User: The target is the FAD assembly factor SdhE from Paracoccaceae: MDSVFATGVAAAAPEASDRLKRLRLRCWRRGTREMDLILGPYADGPLGELDPDALDEFERLIEAEDQDLYRWVSAQAAPPPDLAPAVLRIRAHLGVG

The starting minibinder is: SEEEEELAKLLRQFRIQTKIFLIVLKDYLENGEDDEEWRRRFEEFRREFEEFVREYRERAARF

Predicted structure:
Amino acid sequence: MDSVFATGVAAAAPEASDRLKRLRLRCWRRGTREMDLILGPYADGPLGELDPDALDEFERLIEAEDQDLYRWVSAQAAPPPDLAPAVLRIRAHLGVG
Amino acid sequence: SEEEEELAKLLRQFRIQTKIFLIVLKDYLENGEDDEEWRRRFEEFRREFEEFVREYRERAARF
Repeated sequence: MDSVFATGVAAAAPEASDRLKRLRLRCWRRGTREMDLILGPYADGPLGELDPDALDEFERLIEAEDQDLYRWVSAQAAPPPDLAPAVLRIRAHLGVG
Repeated sequence: SEEEEELAKLLRQFRIQTKIFLIVLKDYLENGEDDEEWRRRFEEFRREFEEFVREYRERAARF
């Protein structure tokens, strides 16, 4: 019996792969070059290794406007407490703590 | 002590801001020379950094 390729067979991990691709695009296309340069390299590396809760945190973090994100990452303002771990991970990737 | 904590915060802010400025400066030097929009944005960013450095120097002088 010849095997038949069925259309509609679910692709493996379609939602997780698509989510990461969308997040990486959002990081590289922020609207300010400095934020692209902070978030983009992070999205290309550490982002894909985050556990689900940390990834959810990051997604909530990047809903903020660039002005707020920049102030938090640069330690000019305190981030909301529930987002502080995500900010610290970005600083760690920059090598600044 | 409270003075040590304040100085540590100040030094951390300086280190972070300087690192970010260098990342942006490097990109400007490599990719920005013929892009008027990027040039204008970089000049704004540079002025912000220069103001930060001035404030840093004043705050640091008190320790």

Expert: Every structure and binding outcome here is a computed prediction, not a measurement.

User: Which way does the binder mutation pair Q13K/R59E shift predicted affinity? Please write it in arrow form: Q13->K/R59->E.

Expert: Neither way; affinity is likely unchanged with Q13->K/R59->E. K13 still rests on target A75 but loses glutamine's hydrogen bond to its backbone. Position 59 makes no steady contact with either side chain. The starting design remains the reference.

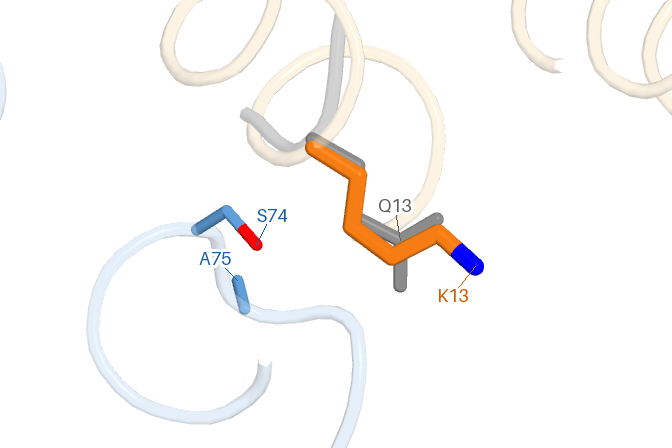
Q13->K beside target S74 and A75, with the old side chain gray, the new one orange and target residues blue. Dashes in these pictures mark polar contacts in a single prediction; the text goes by what most predictions agree on, which may be fewer bonds.

User: Is V24->I/R41->V predicted to bind more strongly than the reference?

Expert: No, more weakly. V24, on the binder's first helix, packs against target E34, which R41 grazes from the second helix. The variant cannot be placed reliably, so contacts cannot explain the loss.

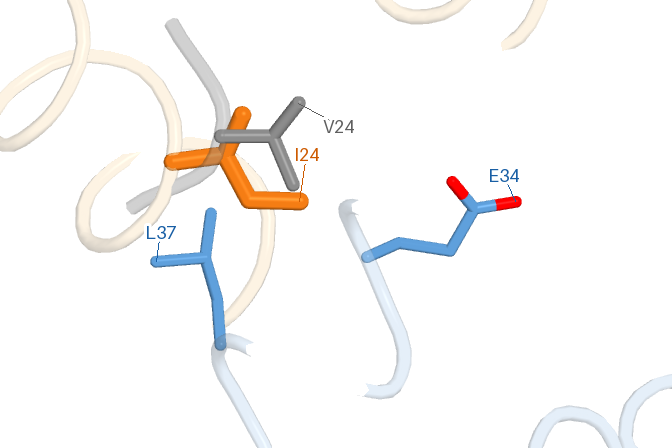
V24->I near target E34 and L37.

User: Does I16->L/Q17->L bind more tightly in the model?

Expert: Yes, far more tightly, and it becomes the reference. Position 16 keeps target S74 and trades V96 for R91 and L94. L17 replaces a hydrogen bond to target Y70 with packing against it, keeps S74 and adds Q76. Binder I20 also reaches L94, and binder R12 no longer crowds the similarly charged R91. Better nonpolar fit probably helps, though the two leucines' contributions cannot be separated.

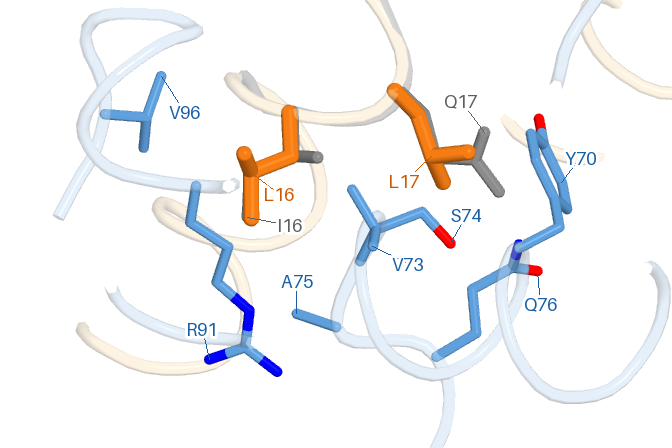
I16->L/Q17->L among target Y70, S74, Q76, R91 and V96.

User: Predict how R41->G/F45->W shifts affinity.

Expert: Downward; affinity likely drops sharply. Glycine removes the salt bridge that R41 makes with target E34 in the reference, and tends to destabilize helices. F45 sits against target E34 and Y70, whereas the bulkier tryptophan only brushes them. Either mutation could be responsible.

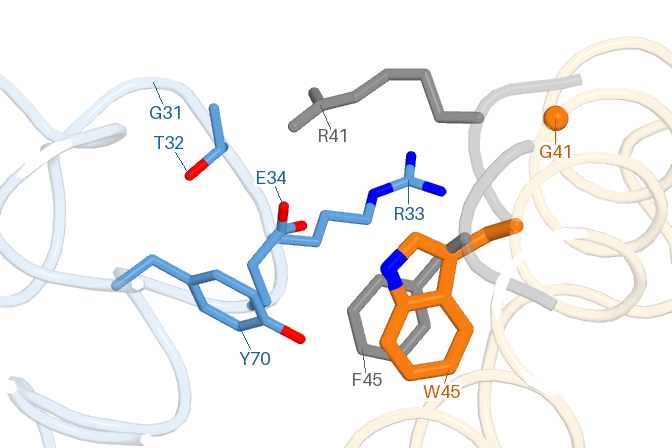
R41->G/F45->W near target E34 and Y70.

User: Is L16->E/I23->V expected to be a stronger binder?

Expert: No, much weaker, with no dependable bound structure. I23 only skims target L37 and L94, while L16 nestles against S74, R91 and L94. Putting a charge in that leucine's place may be costly, but this is an inference.

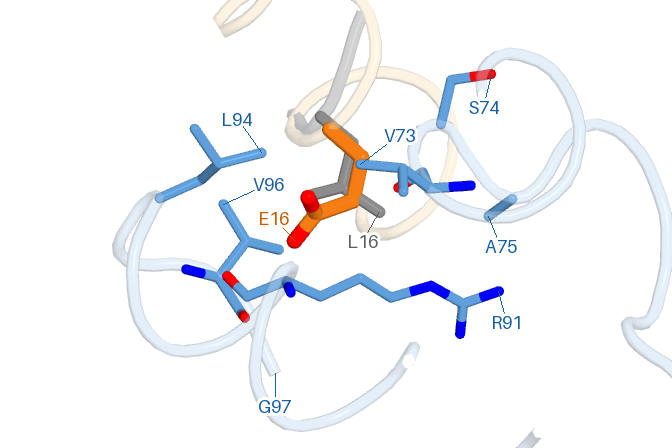
L16->E, overlaid on the reference's pose, near target S74, R91 and L94.

User: Is binding predicted to be tighter with W38->Y/R41->L?

Expert: No, far less tight. Tyrosine lies against target R33 just as tryptophan does, while L41 loses the salt bridge to target E34 and makes no lasting contact. That is the visible difference, but neither mutation is tested alone.

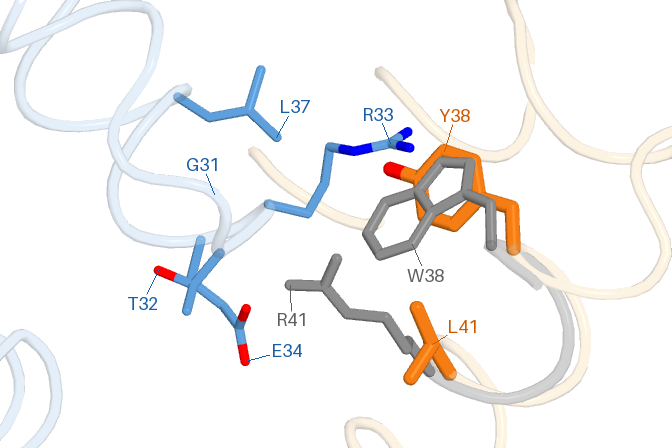
W38->Y/R41->L near target R33 and E34.

User: In which direction does R15->L/L16->D move affinity?

Expert: Downward; affinity likely drops. L15 loses arginine's faint touch on target V96. D16 forms a salt bridge with target R91, meets V96 and hydrogen-bonds to the G97 backbone, but gives up S74 and L94. Binder Q13 also leaves target A75 and Q76. The new polar contacts apparently do not repay the lost ones.

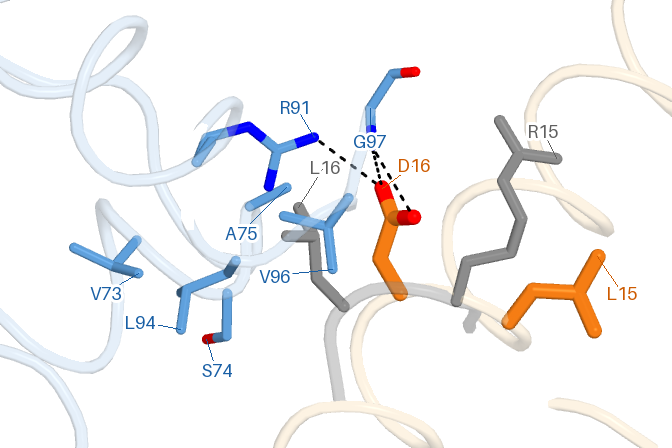
R15->L/L16->D near target S74, R91, V96 and G97.

User: Is R15->I/K19->W a stronger binder in the predictions?

Expert: No, far weaker. I15 now presses on target V96. W19 keeps lysine's contact with target L94, and adds V96 and a hydrogen bond to the L94 backbone. Binder L16 loses L94, perhaps through crowding, but the contacts do not explain so large a drop.

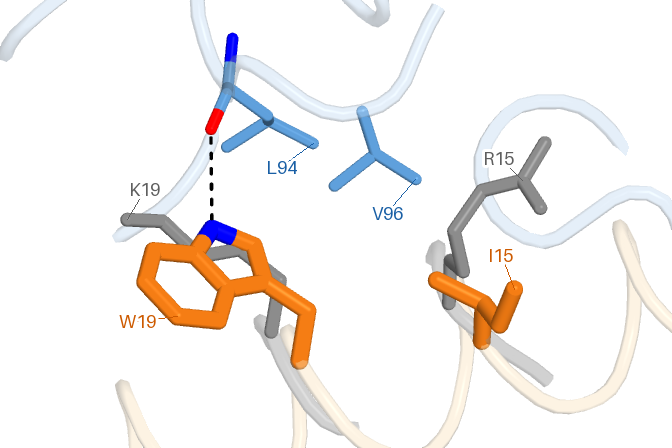
R15->I/K19->W beside target L94 and V96.

User: Should we expect Q13->K/L16->I to bind more tightly?

Expert: No, much less tightly. K13 loses target Q76 and the hydrogen bond to A75. I16 swaps target R91 and L94 for V96, binder K19 and I20 lose L94, and L17 loses Y70. Since Q13->K appears harmless in the first design, isoleucine's branching near the backbone is the likelier problem.

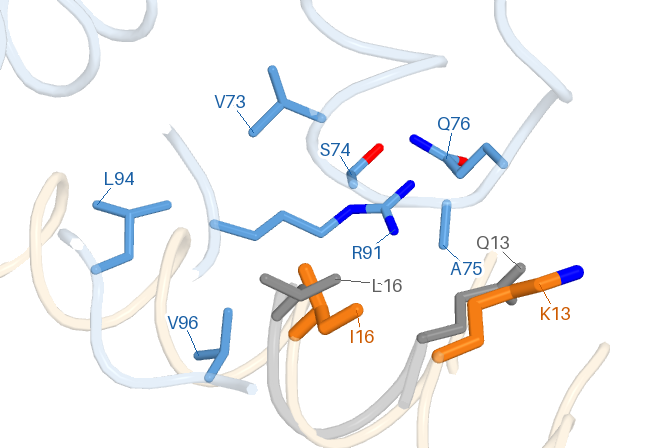
Q13->K/L16->I near target S74, A75, R91, L94 and V96.

User: What does Q13->A/L17->T do to predicted affinity?

Expert: It rises greatly, making this the reference. A13 keeps only its packing on target A75. T17 exchanges leucine's packing on target Y70, S74 and Q76 for a hydrogen bond to Q76, which binder F52 now also meets. Smaller side chains may let the binder settle closer to this loop, though neither mutation can take sole credit.

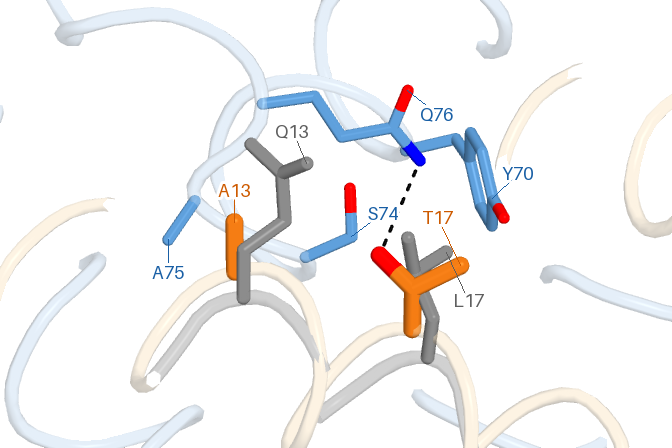
Q13->A/L17->T beside target Y70, S74, A75 and Q76.

User: Is N31->R/A60->L predicted to be stronger?

Expert: No, equivalent, so the reference stays. N31 hardly reaches target R33, and arginine puts a like charge near it without evident cost. Position 60 has no steady target contact before or after.

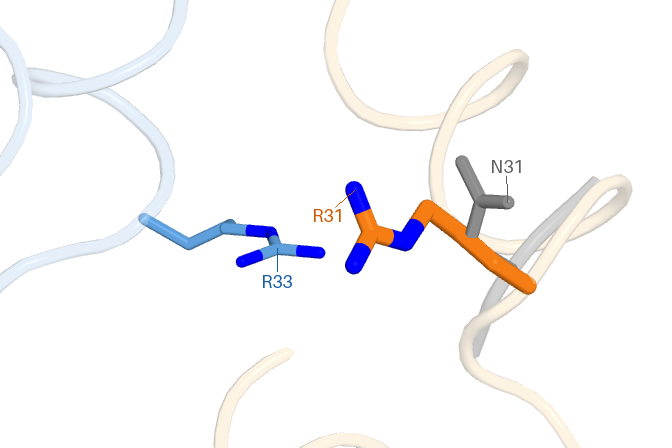
N31->R near target R33.

User: Does N31->R/E55->Q bind more tightly, as modelled?

Expert: No, about as tightly. R31 again approaches target R33, and position 55 stays out of contact. Binder E48 nears the similarly charged target E34, and L16 slips off L94, with no net effect.

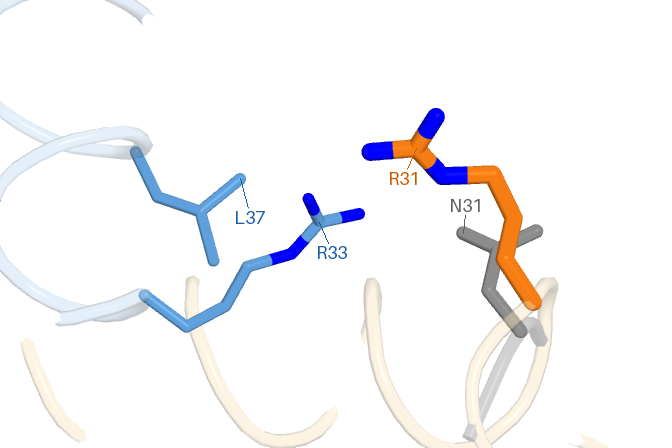
N31->R near target R33 and L37.

User: Predict the shift in affinity for R15->P/R41->M/F52->L.

Expert: Downward; affinity likely falls steeply, and the bound pose is uncertain. The mutations replace the side chains touching target V96, E34 and Q76, respectively. Proline could also disrupt the first helix, but the cause is unresolved.

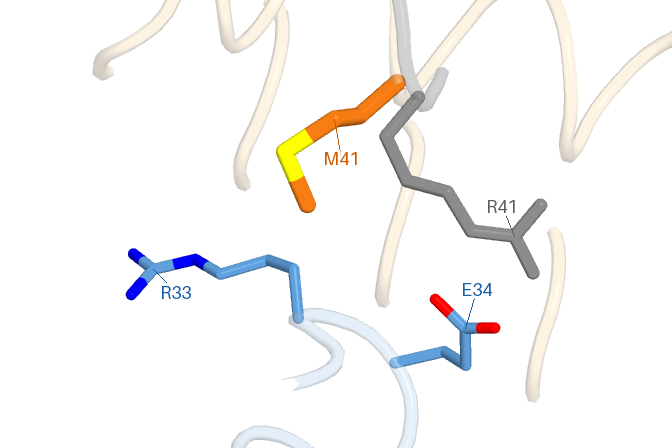
R41->M near target R33 and E34.

User: Is R12->E/E48->R computed to be a stronger binder?

Expert: No, equivalent, and it is not kept. Position 12 touches target A75 with either charge. R48, at a position previously out of contact, takes over R41's salt bridge to target E34, so the exchange may simply balance.

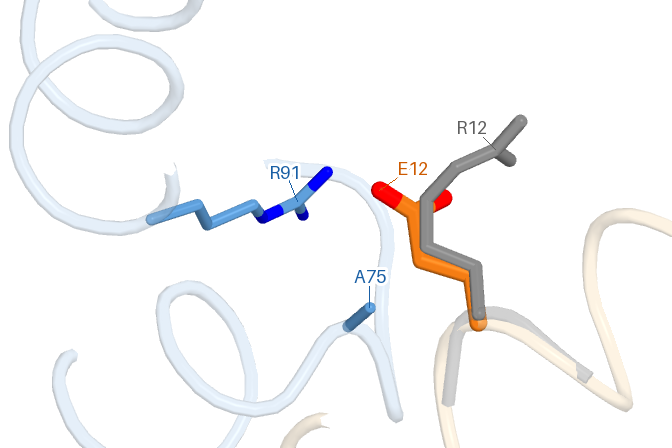
R12->E near target A75 and R91.

User: Is N31->R/W38->E/A60->L expected to bind more tightly?

Expert: Yes, more tightly, and it becomes the reference. N31->R/A60->L makes no difference by itself, which points to W38->E. Yet E38 loses tryptophan's packing on target R33 and gains no steady contact. R31 sits near R33, L60 stays clear, binder I23 settles on target L37, and R41's salt bridge disappears. An acid may ease repulsion among the nearby arginines, though the contacts do not establish that.

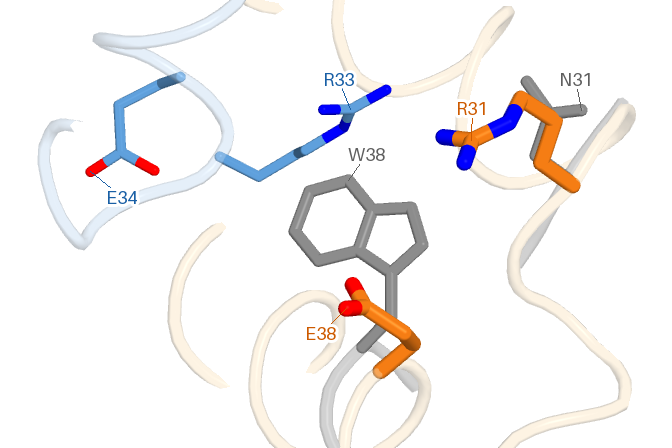
N31->R/W38->E near target R33 and E34.

User: Which way does L16->V/R31->I shift affinity?

Expert: Downward; affinity likely drops. I31 removes the like charge near target R33. V16 retains target S74, R91 and V96 and adds A75, but binder A13 loses A75 and I20 loses Y70. As with isoleucine, branching near the backbone may seat the helix less well.

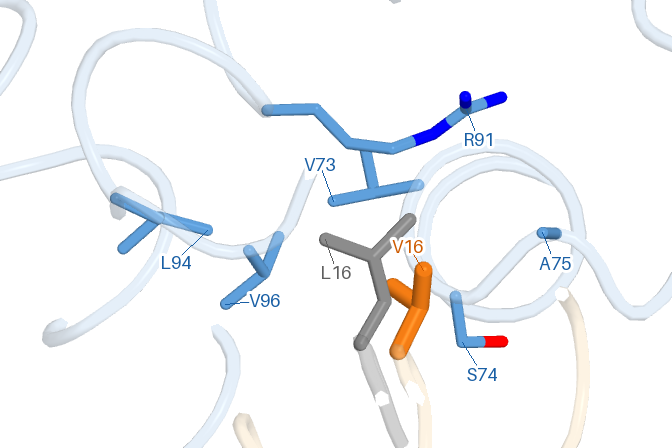
L16->V among target S74, A75, R91 and V96.

User: Is A13->V/D27->E/R41->Y predicted to be stronger?

Expert: No, far weaker. V13 adds target Q76 to its A75 contact, and E27 preserves aspartate's salt bridge with R33 and packing on L37. Where R41 only grazes the target, Y41 leans on R33 and hydrogen-bonds to E34. However, binder F45 loses target Y70. The extra bulk may shift the binder, but no single mutation can be blamed.

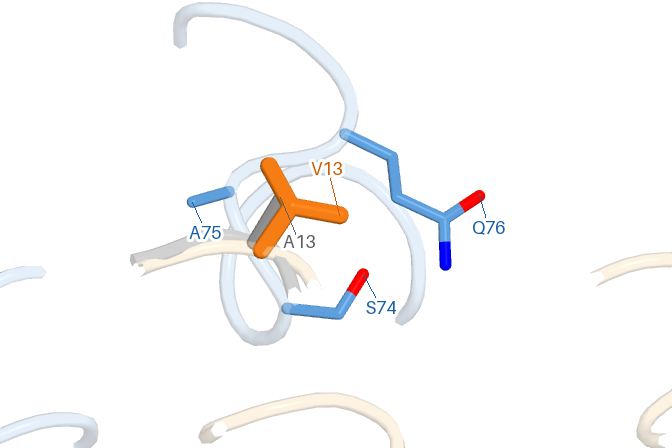
A13->V beside target S74, A75 and Q76.

User: Which design is best overall, and what does this target want?

Expert: The best carries Q13->A/I16->L/Q17->T/N31->R/W38->E/A60->L. It has a confidently modelled interface and is predicted to bind far better than the start: SEEEEELAKLLRAFRLTTKIFLIVLKDYLERGEDDEEERRRFEEFRREFEEFVREYRERLARF

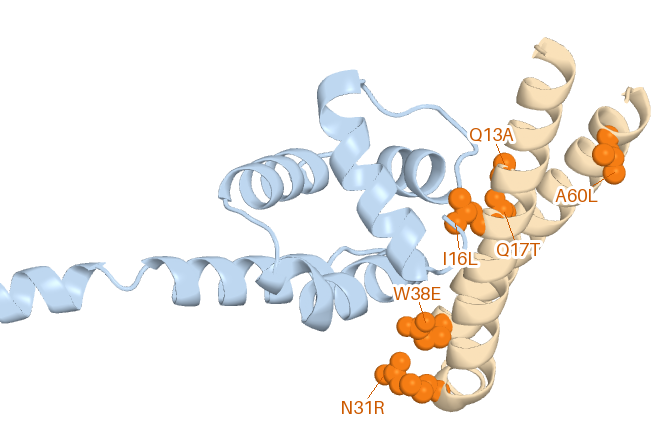
The final complex, with the target pale blue, the binder pale orange and side chains that differ from the start as orange spheres.

The predictions favor a nonpolar center on the binder's first helix: L16 against target S74, R91 and V96, and I20 against I38, Y70, S74 and L94. Beside it, they favor small residues, with A13 on target A75 and T17 hydrogen-bonding to Q76. Binder R15 and K19 cover target V96, I23 and V24 meet L37 and E34, and the acidic D27 pairs with R33. On the second helix, F45 covers target E34 and Y70, F52 meets Q76, and glutamate is preferred to tryptophan at 38.

They disfavor designs with acids, isoleucine or valine at 16, or with R15 or R41 replaced, although those mutations always come with others and R41's salt bridge is dispensable. Extra contacts from bulkier side chains do not by themselves improve predicted binding.